Side-chain replacements in a nanobody designed against an ArsR family regulator

The target was a DNA-binding transcriptional regulator of the ArsR family from Alphaproteobacteria.

Target sequence: MTQDDLLKLQDKARNASTLLKAMSNEYRLLILCQLLGQERSVGELERVVGLSQSALSQHLARLRRDDLVRTRRVAQTIFYSLKGEEVASVLGTLYDIYCAPAASDAQDGTRDGTQDGTQDGTQDGTAPGARLEAGASVA

Starting nanobody (both chains numbered sequentially): QVQLVESGGALVQPGGSLRLSCAASGFTGRMSIMRWYRQAPGKEREWVAGMLSKGNYRSYEDSVKGRFTISRDDARNTVYLQMNSLKPEDTAVYYCNVESRGNYWGQGTQVTVSS

Here is the predicted structure of the unmutated complex.
Amino acid sequence: MTQDDLLKLQDKARNASTLLKAMSNEYRLLILCQLLGQERSVGELERVVGLSQSALSQHLARLRRDDLVRTRRVAQTIFYSLKGEEVASVLGTLYDIYCAPAASDAQDGTRDGTQDGTQDGTQDGTAPGARLEAGASVA
Amino acid sequence: QVQLVESGGALVQPGGSLRLSCAASGFTGRMSIMRWYRQAPGKEREWVAGMLSKGNYRSYEDSVKGRFTISRDDARNTVYLQMNSLKPEDTAVYYCNVESRGNYWGQGTQVTVSS
């Protein structure tokens, strides 16, 4: 391993550590989960996560500082969304482990897994994360 | 250099269907989060639907749930929005947005729902 290769590995480890530390808080992880595939205003996040405005602001500031979220200002409203391949990939994996229907996603009345016949993850918007998709599309 | 090109916008009658496509090119990373937005006349651009490339997560804004379906074709690097049971309120310019190594927008495609 060249000296150059070692320095690159150390940089990668630092970036990964920063990502993991930012995600390791229960509330920050919940906020990030609320941004899966969607964009939410601060008001929406406050309602869904159940934090005071001041506590939410501190967590959002940490997520911005660590480059896990983007903002988009529309008039007087600020919207948040996930930033980067890394956070999306980790969150997708965590979603599959903890939130996707386990072996029982076939329990919605017909086990045969005929969710819509074609595959896009669901006609249904279901295949998975079953009723979670329904909840996610509320906002 | 990354480009997103939407297509499929048209004039349709209420109750009709359209499928929008967003063809992506020039990506060196993969598309990690794919989203559709729309901007109706005189309104601000709003999020409509989104999906992750990993996992089976999809989400929809409440007014389109059950009528719109986001999907993708990995081989073609294309994101789709199937829009059924269209209403006049769905009239807007529809924009594709993709998160990869950066955040990218397409130029938009016009959908008009009018009798």

All structures, and all gains, losses and neutral effects described here, were computational estimates rather than measurements.

The first variant combined p.Arg30Asp in CDR1 with p.Gly50Asn in CDR2. Binder Arg30 had grazed target Glu85 and Ser89, and Gly50 had grazed target Gly37. With both in place, the binder was predicted to underperform the parent sequence, which was retained. Asn50 hydrogen-bonded to the target Leu36 backbone and binder Arg101 gained a salt bridge to target Glu85, but the pose shifted and binder Tyr37 lost its hydrogen bond to target Glu39. That loss, or repulsion between Asp30 and target Glu85, may have outweighed the gains.

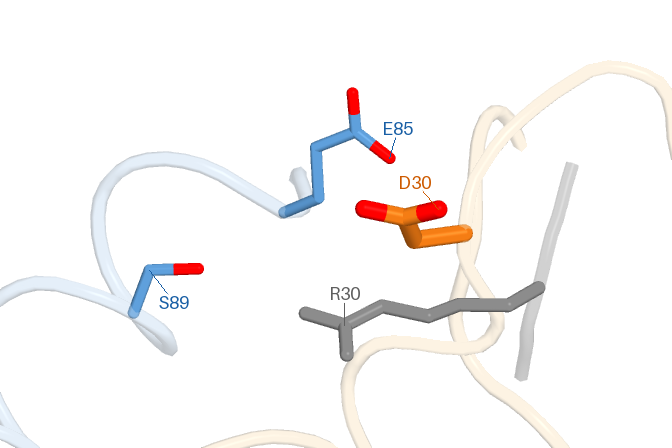
The p.Arg30Asp site near target Glu85 and Ser89, with the old side chain gray, the new one orange and target residues blue. Here and below, any dashes link polar atoms that lie close in one sampled model; the text follows the consensus of the predictions, so the two can differ.

The replacement p.Glu99Asn altered a CDR3 residue that formed a salt bridge with target Arg70, lay against Lys83 and Gly84, and hydrogen-bonded to the Gly84 backbone. It yielded a far looser predicted binder and was discarded. No reliable binding orientation emerged, suggesting that a shorter, neutral amide could not substitute for a carboxylate beside these basic target residues.

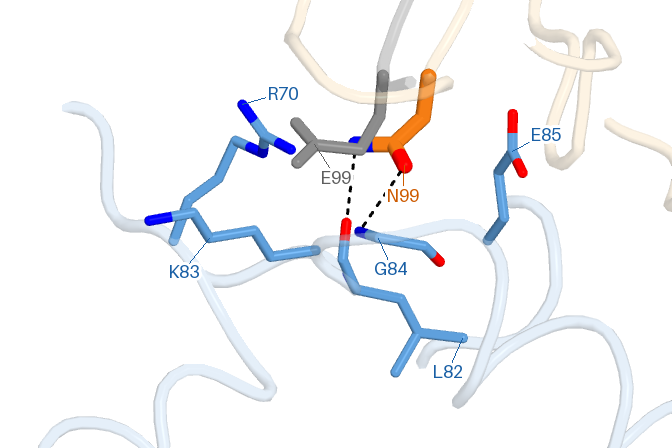
The p.Glu99Asn site with target Arg70, Lys83 and Gly84.

In CDR2, p.Gly50Ser was paired with p.Tyr57Arg. Gly50 had skimmed target Gly37, while Tyr57 had rested on target Leu36 and Tyr95 and hydrogen-bonded to the Leu36 backbone. The pair rendered the binder less potent in the model and was dropped. Ser50 met target Gly37, but Arg57 found no stable partner, and the repositioned binder lost the bond from its Tyr37 to target Glu39. A charged side chain probably suited the Leu36 and Tyr95 surface poorly, although Ser50 may have contributed.

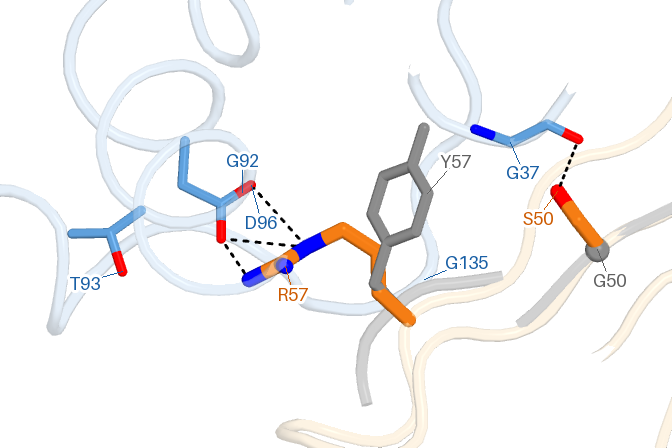
The p.Tyr57Arg and p.Gly50Ser sites near target Gly37, Gly92 and Asp96, with the old binder superposed on the new pose.

Another variant carried p.Leu52Pro in CDR2 and p.Asn103Thr in CDR3, whose original residues contacted target Leu36 and Arg70, respectively. Computationally, it bound very unfavorably compared with the parent sequence, which stood. Its placement on the target was uncertain. Proline may have distorted CDR2 while removing a hydrophobic contact, but its effect was not separated from that of Thr103.

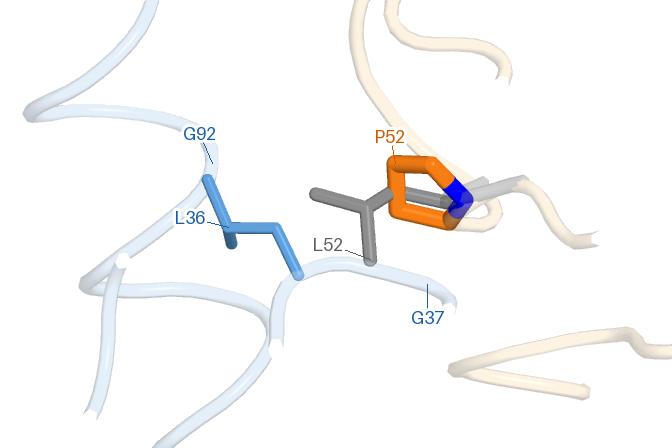
The p.Leu52Pro site with target Leu36, Gly37 and Gly92, superposed on the parent pose.

The replacements p.Ser32Tyr and p.Glu99Phe changed a CDR1 residue lying against target Glu85 and the salt-bridge partner of target Arg70. Judged against the parent sequence, this variant's predicted hold was much looser, and it was set aside. No dependable complex was obtained. Loss of the carboxylate was again a plausible cause, possibly compounded by the bulk of the rings.

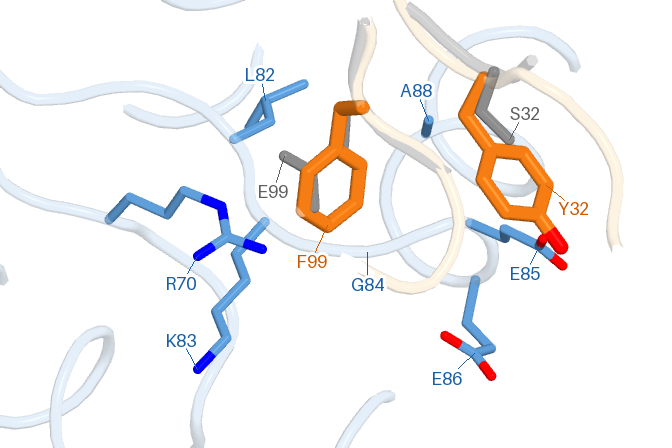
The p.Glu99Phe and p.Ser32Tyr sites with target Arg70, Gly84 and Glu85, superposed on the parent pose.

On its own, p.Arg30Ala removed the side chain that brushed target Glu85 and Ser89. With it in place, the modelled binder appeared roughly to match the parent sequence, which was kept. In a shifted pose, the Ala30 backbone hydrogen-bonded to target Glu85. The arginine thus seemed dispensable, and its removal alone was unlikely to explain the earlier Asp30 result.

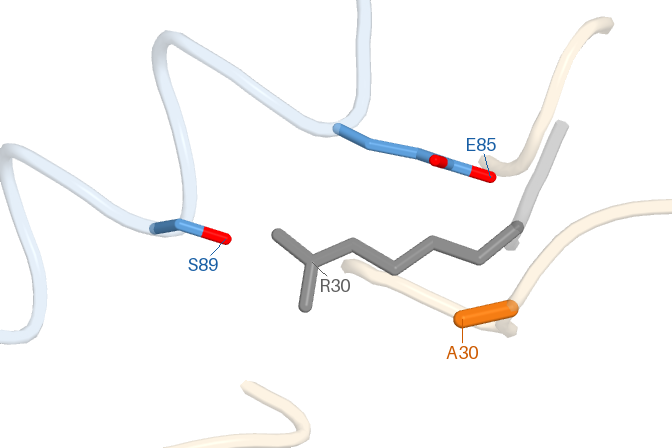
The p.Arg30Ala site with target Glu85 and Ser89.

Next, p.Ser32Asn and p.Leu52Pro altered the residues touching target Glu85 and Leu36, respectively. Together they yielded a looser predicted binder and were not kept. The binding orientation was again unresolved. Both Pro52 variants had now behaved this way, which cast suspicion on proline without isolating it.

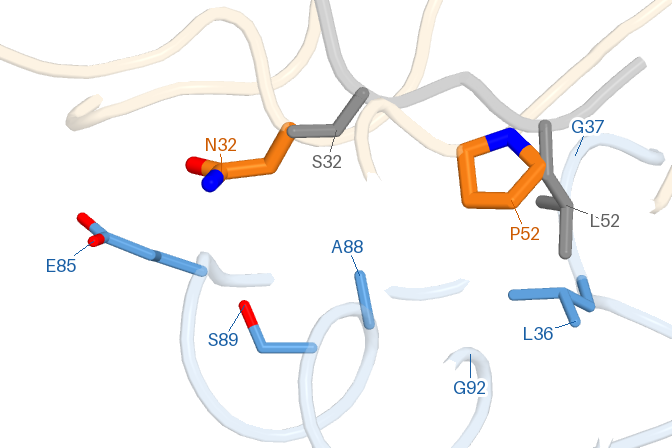
The p.Ser32Asn and p.Leu52Pro sites with target Leu36, Gly37 and Glu85.

The replacement p.Ile33Pro in CDR1 accompanied p.Gly55Arg in CDR2. Ile33 had nestled against target Leu82 and Ala88, whereas Gly55 had scarcely reached target Asp96. These changes rendered the binder less potent by prediction and were rejected. Arg55 gained a salt bridge to target Asp96 and a hydrogen bond to the Gly92 backbone, but Pro33 exchanged target Leu82 for Gly37. As the binder moved, its Ser32 left target Glu85 and its Tyr57 left target Tyr95. The new polar bonds apparently did not repay the lost packing.

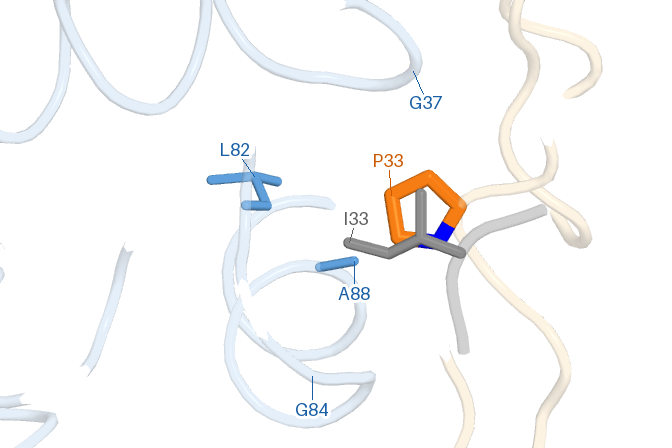
The p.Ile33Pro site with target Gly37, Leu82 and Ala88.

The pair p.Leu52Ser and p.Tyr57Phe changed two CDR2 residues that lay against target Leu36. Computationally, this binder bound unfavorably compared with the parent sequence, which remained in use. In the altered pose, Ser52 hardly reached Leu36, while Phe57 still covered target Leu36 and Tyr95 but lacked the hydroxyl that had bonded to the Leu36 backbone. Reduced hydrophobic contact at position 52 was a likely cost, although either replacement could have mattered.

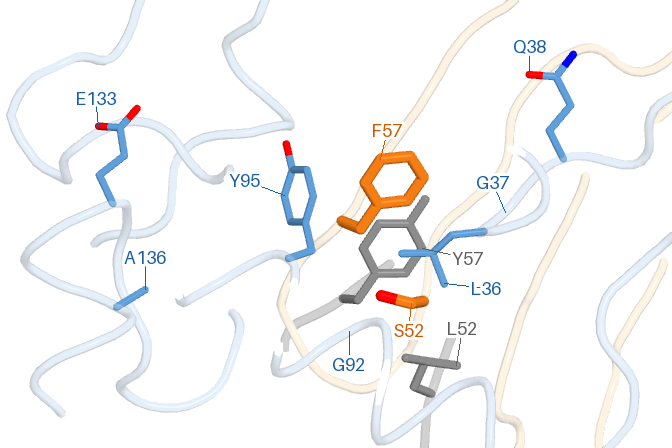
The p.Tyr57Phe and p.Leu52Ser sites with target Leu36, Gly37 and Tyr95.

In another combination, p.Arg58Thr altered a CDR2 residue that only grazed target Asp120 and Glu133, and p.Glu99Arg reversed the charge facing target Arg70. Relative to the parent sequence, the predicted hold was far looser, and neither was adopted. No credible pose was found. Repulsion of Arg99 by target Arg70 and Lys83 offered the simplest explanation.

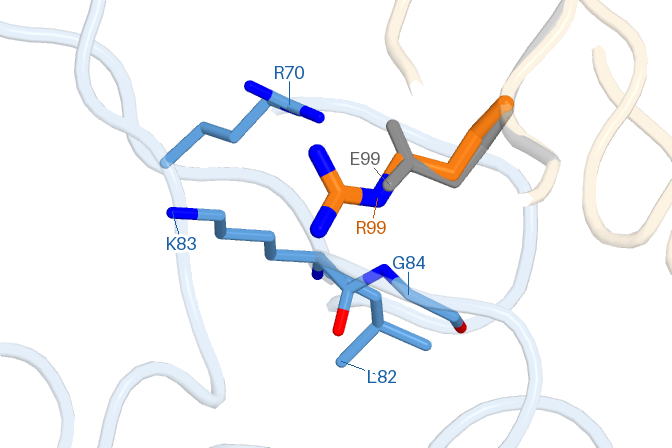
The p.Glu99Arg site with target Arg70, Lys83 and Gly84, superposed on the parent pose.

The replacement p.Arg101Ala shortened a CDR3 residue with no persistent target contact. With it in place, the binder was expected to perform about as well as the parent sequence, which was left unchanged. The pose moved, but Ala101 likewise engaged nothing steadily, consistent with a position contributing little in this background.

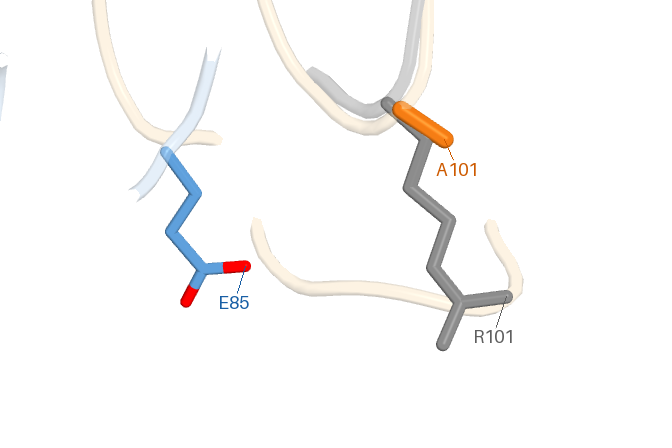
The p.Arg101Ala site with target Glu85.

Two serines were exchanged in p.Ser32Ala and p.Ser59Ala. Ser32 had contacted target Glu85, and Ser59, in CDR2, had brushed target Leu36, Gly37 and Gln38. The pair yielded a tighter predicted binder, which became the parent sequence. In the adjusted pose, Ala32 retained the Glu85 contact and Ala59 settled against target Gln38. Methyl groups may have been easier to bury than hydroxyls without partners, but neither replacement could be credited alone.

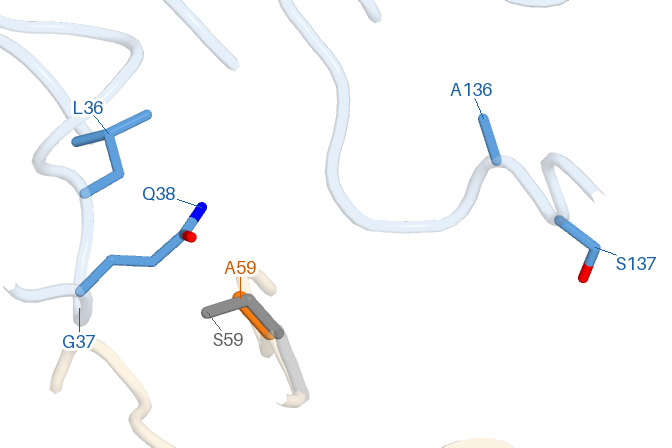
The p.Ser59Ala site with target Leu36, Gly37 and Gln38.

To this sequence were added p.Tyr57Ile and p.Arg58Thr. Tyr57 now contacted target Leu36, Tyr95 and Glu133, and hydrogen-bonded to Gln38 and the Leu36 backbone; Arg58 had no lasting partner. The pair rendered the binder more potent in the model and was carried forward. Ile57 kept the Leu36 and Tyr95 contacts without hydrogen bonds, and Thr58 just reached target Gly113. As the pose shifted, binder Leu52 gained target Leu82 and Ala88, and binder Tyr37 gained target Arg72, although binder Trp47 lost its bond to the target Gly37 backbone and Glu99 lost packing against target Arg70. Better hydrophobic seating may have explained the pair's advantage.

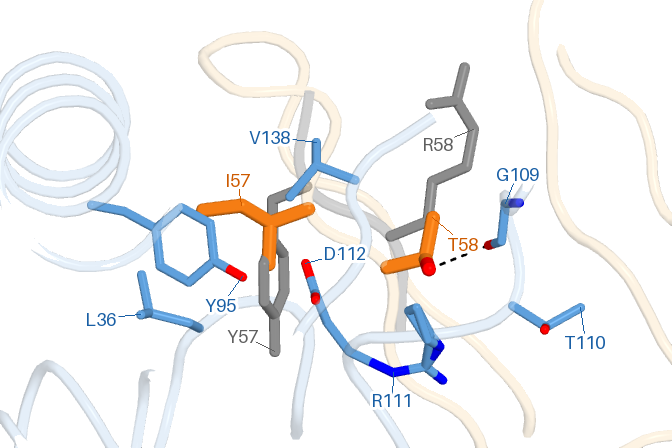
The p.Tyr57Ile and p.Arg58Thr sites with target Leu36, Tyr95 and Gly109 to Asp112.

The single replacement p.Leu52Asn changed a residue now lodged against target Leu36, Leu82 and Ala88. Computationally, it bound far less favorably than the parent sequence and was discarded. Asn52 made no stable contact. In the displaced pose, binder Asn56 bonded to target Asp96, but binder Lys54 left target Ser89 and Gly92, and binder Tyr37 left target Arg72. Because asparagine is near leucine in size, the result suggested that this patch required a nonpolar partner.

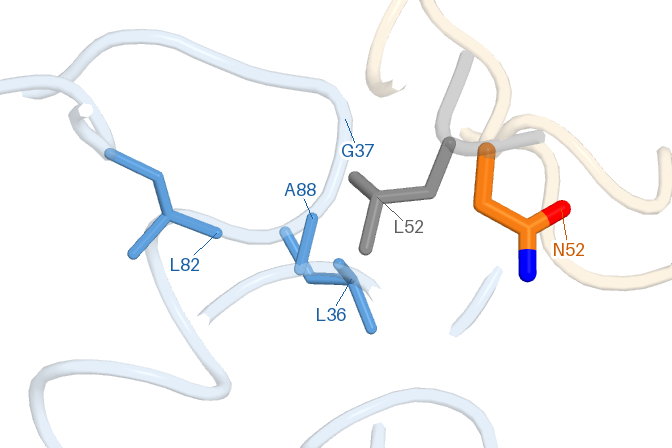
The p.Leu52Asn site with target Leu36, Leu82 and Ala88.

In CDR1, p.Arg35Tyr exchanged a residue that hydrogen-bonded to the target Leu82 backbone. Judged against the parent sequence, the predicted hold was firmer, and the replacement was adopted. Tyr35 lay against target Gly37 and Gln38. The accompanying shift restored the bond from binder Trp47 to the target Gly37 backbone, although binder Leu52 lost target Leu82. A flat ring plausibly fitted this exposed loop better than a flexible, charged chain.

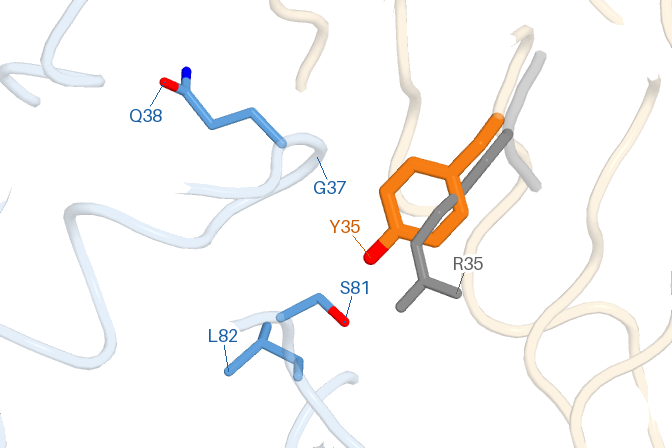
The p.Arg35Tyr site with target Gly37, Gln38 and Leu82.

The replacement p.Glu99Trp placed an indole where glutamate had paired with target Arg70 and bonded to the Gly84 backbone. With it in place, the binder was predicted to fall far short of the parent sequence, which was retained. No trustworthy pose remained. Like asparagine, phenylalanine and arginine, tryptophan lacked the negative charge that this site appeared to need.

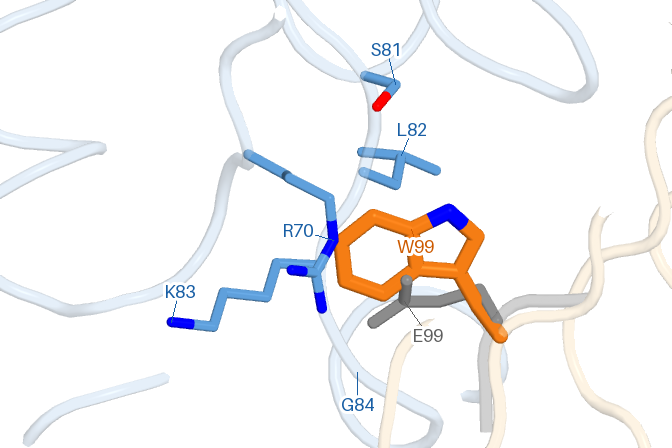
The p.Glu99Trp site with target Arg70, Lys83 and Gly84, superposed on the parent pose.

The best design carried p.Ser32Ala, p.Arg35Tyr, p.Tyr57Ile, p.Arg58Thr and p.Ser59Ala. It was predicted to bind far better than the starting nanobody, with a confidently modelled interface.

Final sequence: QVQLVESGGALVQPGGSLRLSCAASGFTGRMAIMYWYRQAPGKEREWVAGMLSKGNITAYEDSVKGRFTISRDDARNTVYLQMNSLKPEDTAVYYCNVESRGNYWGQGTQVTVSS

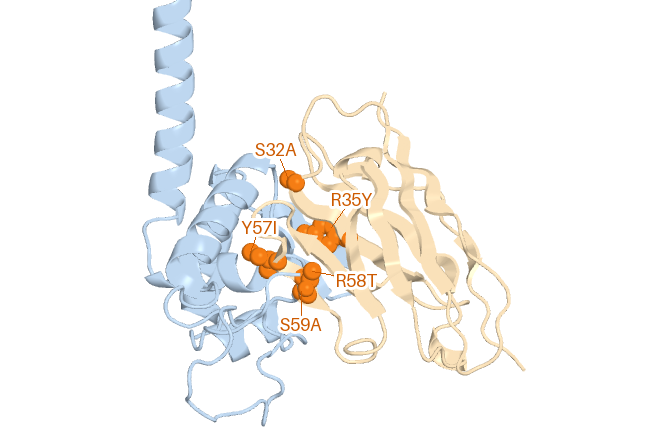
The final complex, with the target pale blue, the binder pale orange and side chains differing from the start as orange spheres.

Overall, the predictions favored glutamate at binder position 99, facing target Arg70 and the Gly84 backbone, and leucine at 52, against target Leu36 and Ala88. They also favored tyrosine at 35, over target Gly37 and Gln38. Evidence from paired replacements supported hydrophobic residues at 33, against target Leu82 and Ala88, and at 57, against target Leu36 and Tyr95, along with alanines at 32 and 59. The unaltered framework residues Tyr37 and Trp47 supplied hydrogen bonds to target Glu39 and the Gly37 backbone. The arginines at binder positions 30 and 101 seemed dispensable early on, although Arg101 formed a salt bridge with target Glu85 in the final model. The predictions argued most strongly against removing the charge at 99 or making 52 polar, and more tentatively against proline at 33 or 52, arginine at 57, and an acidic side chain beside target Glu85.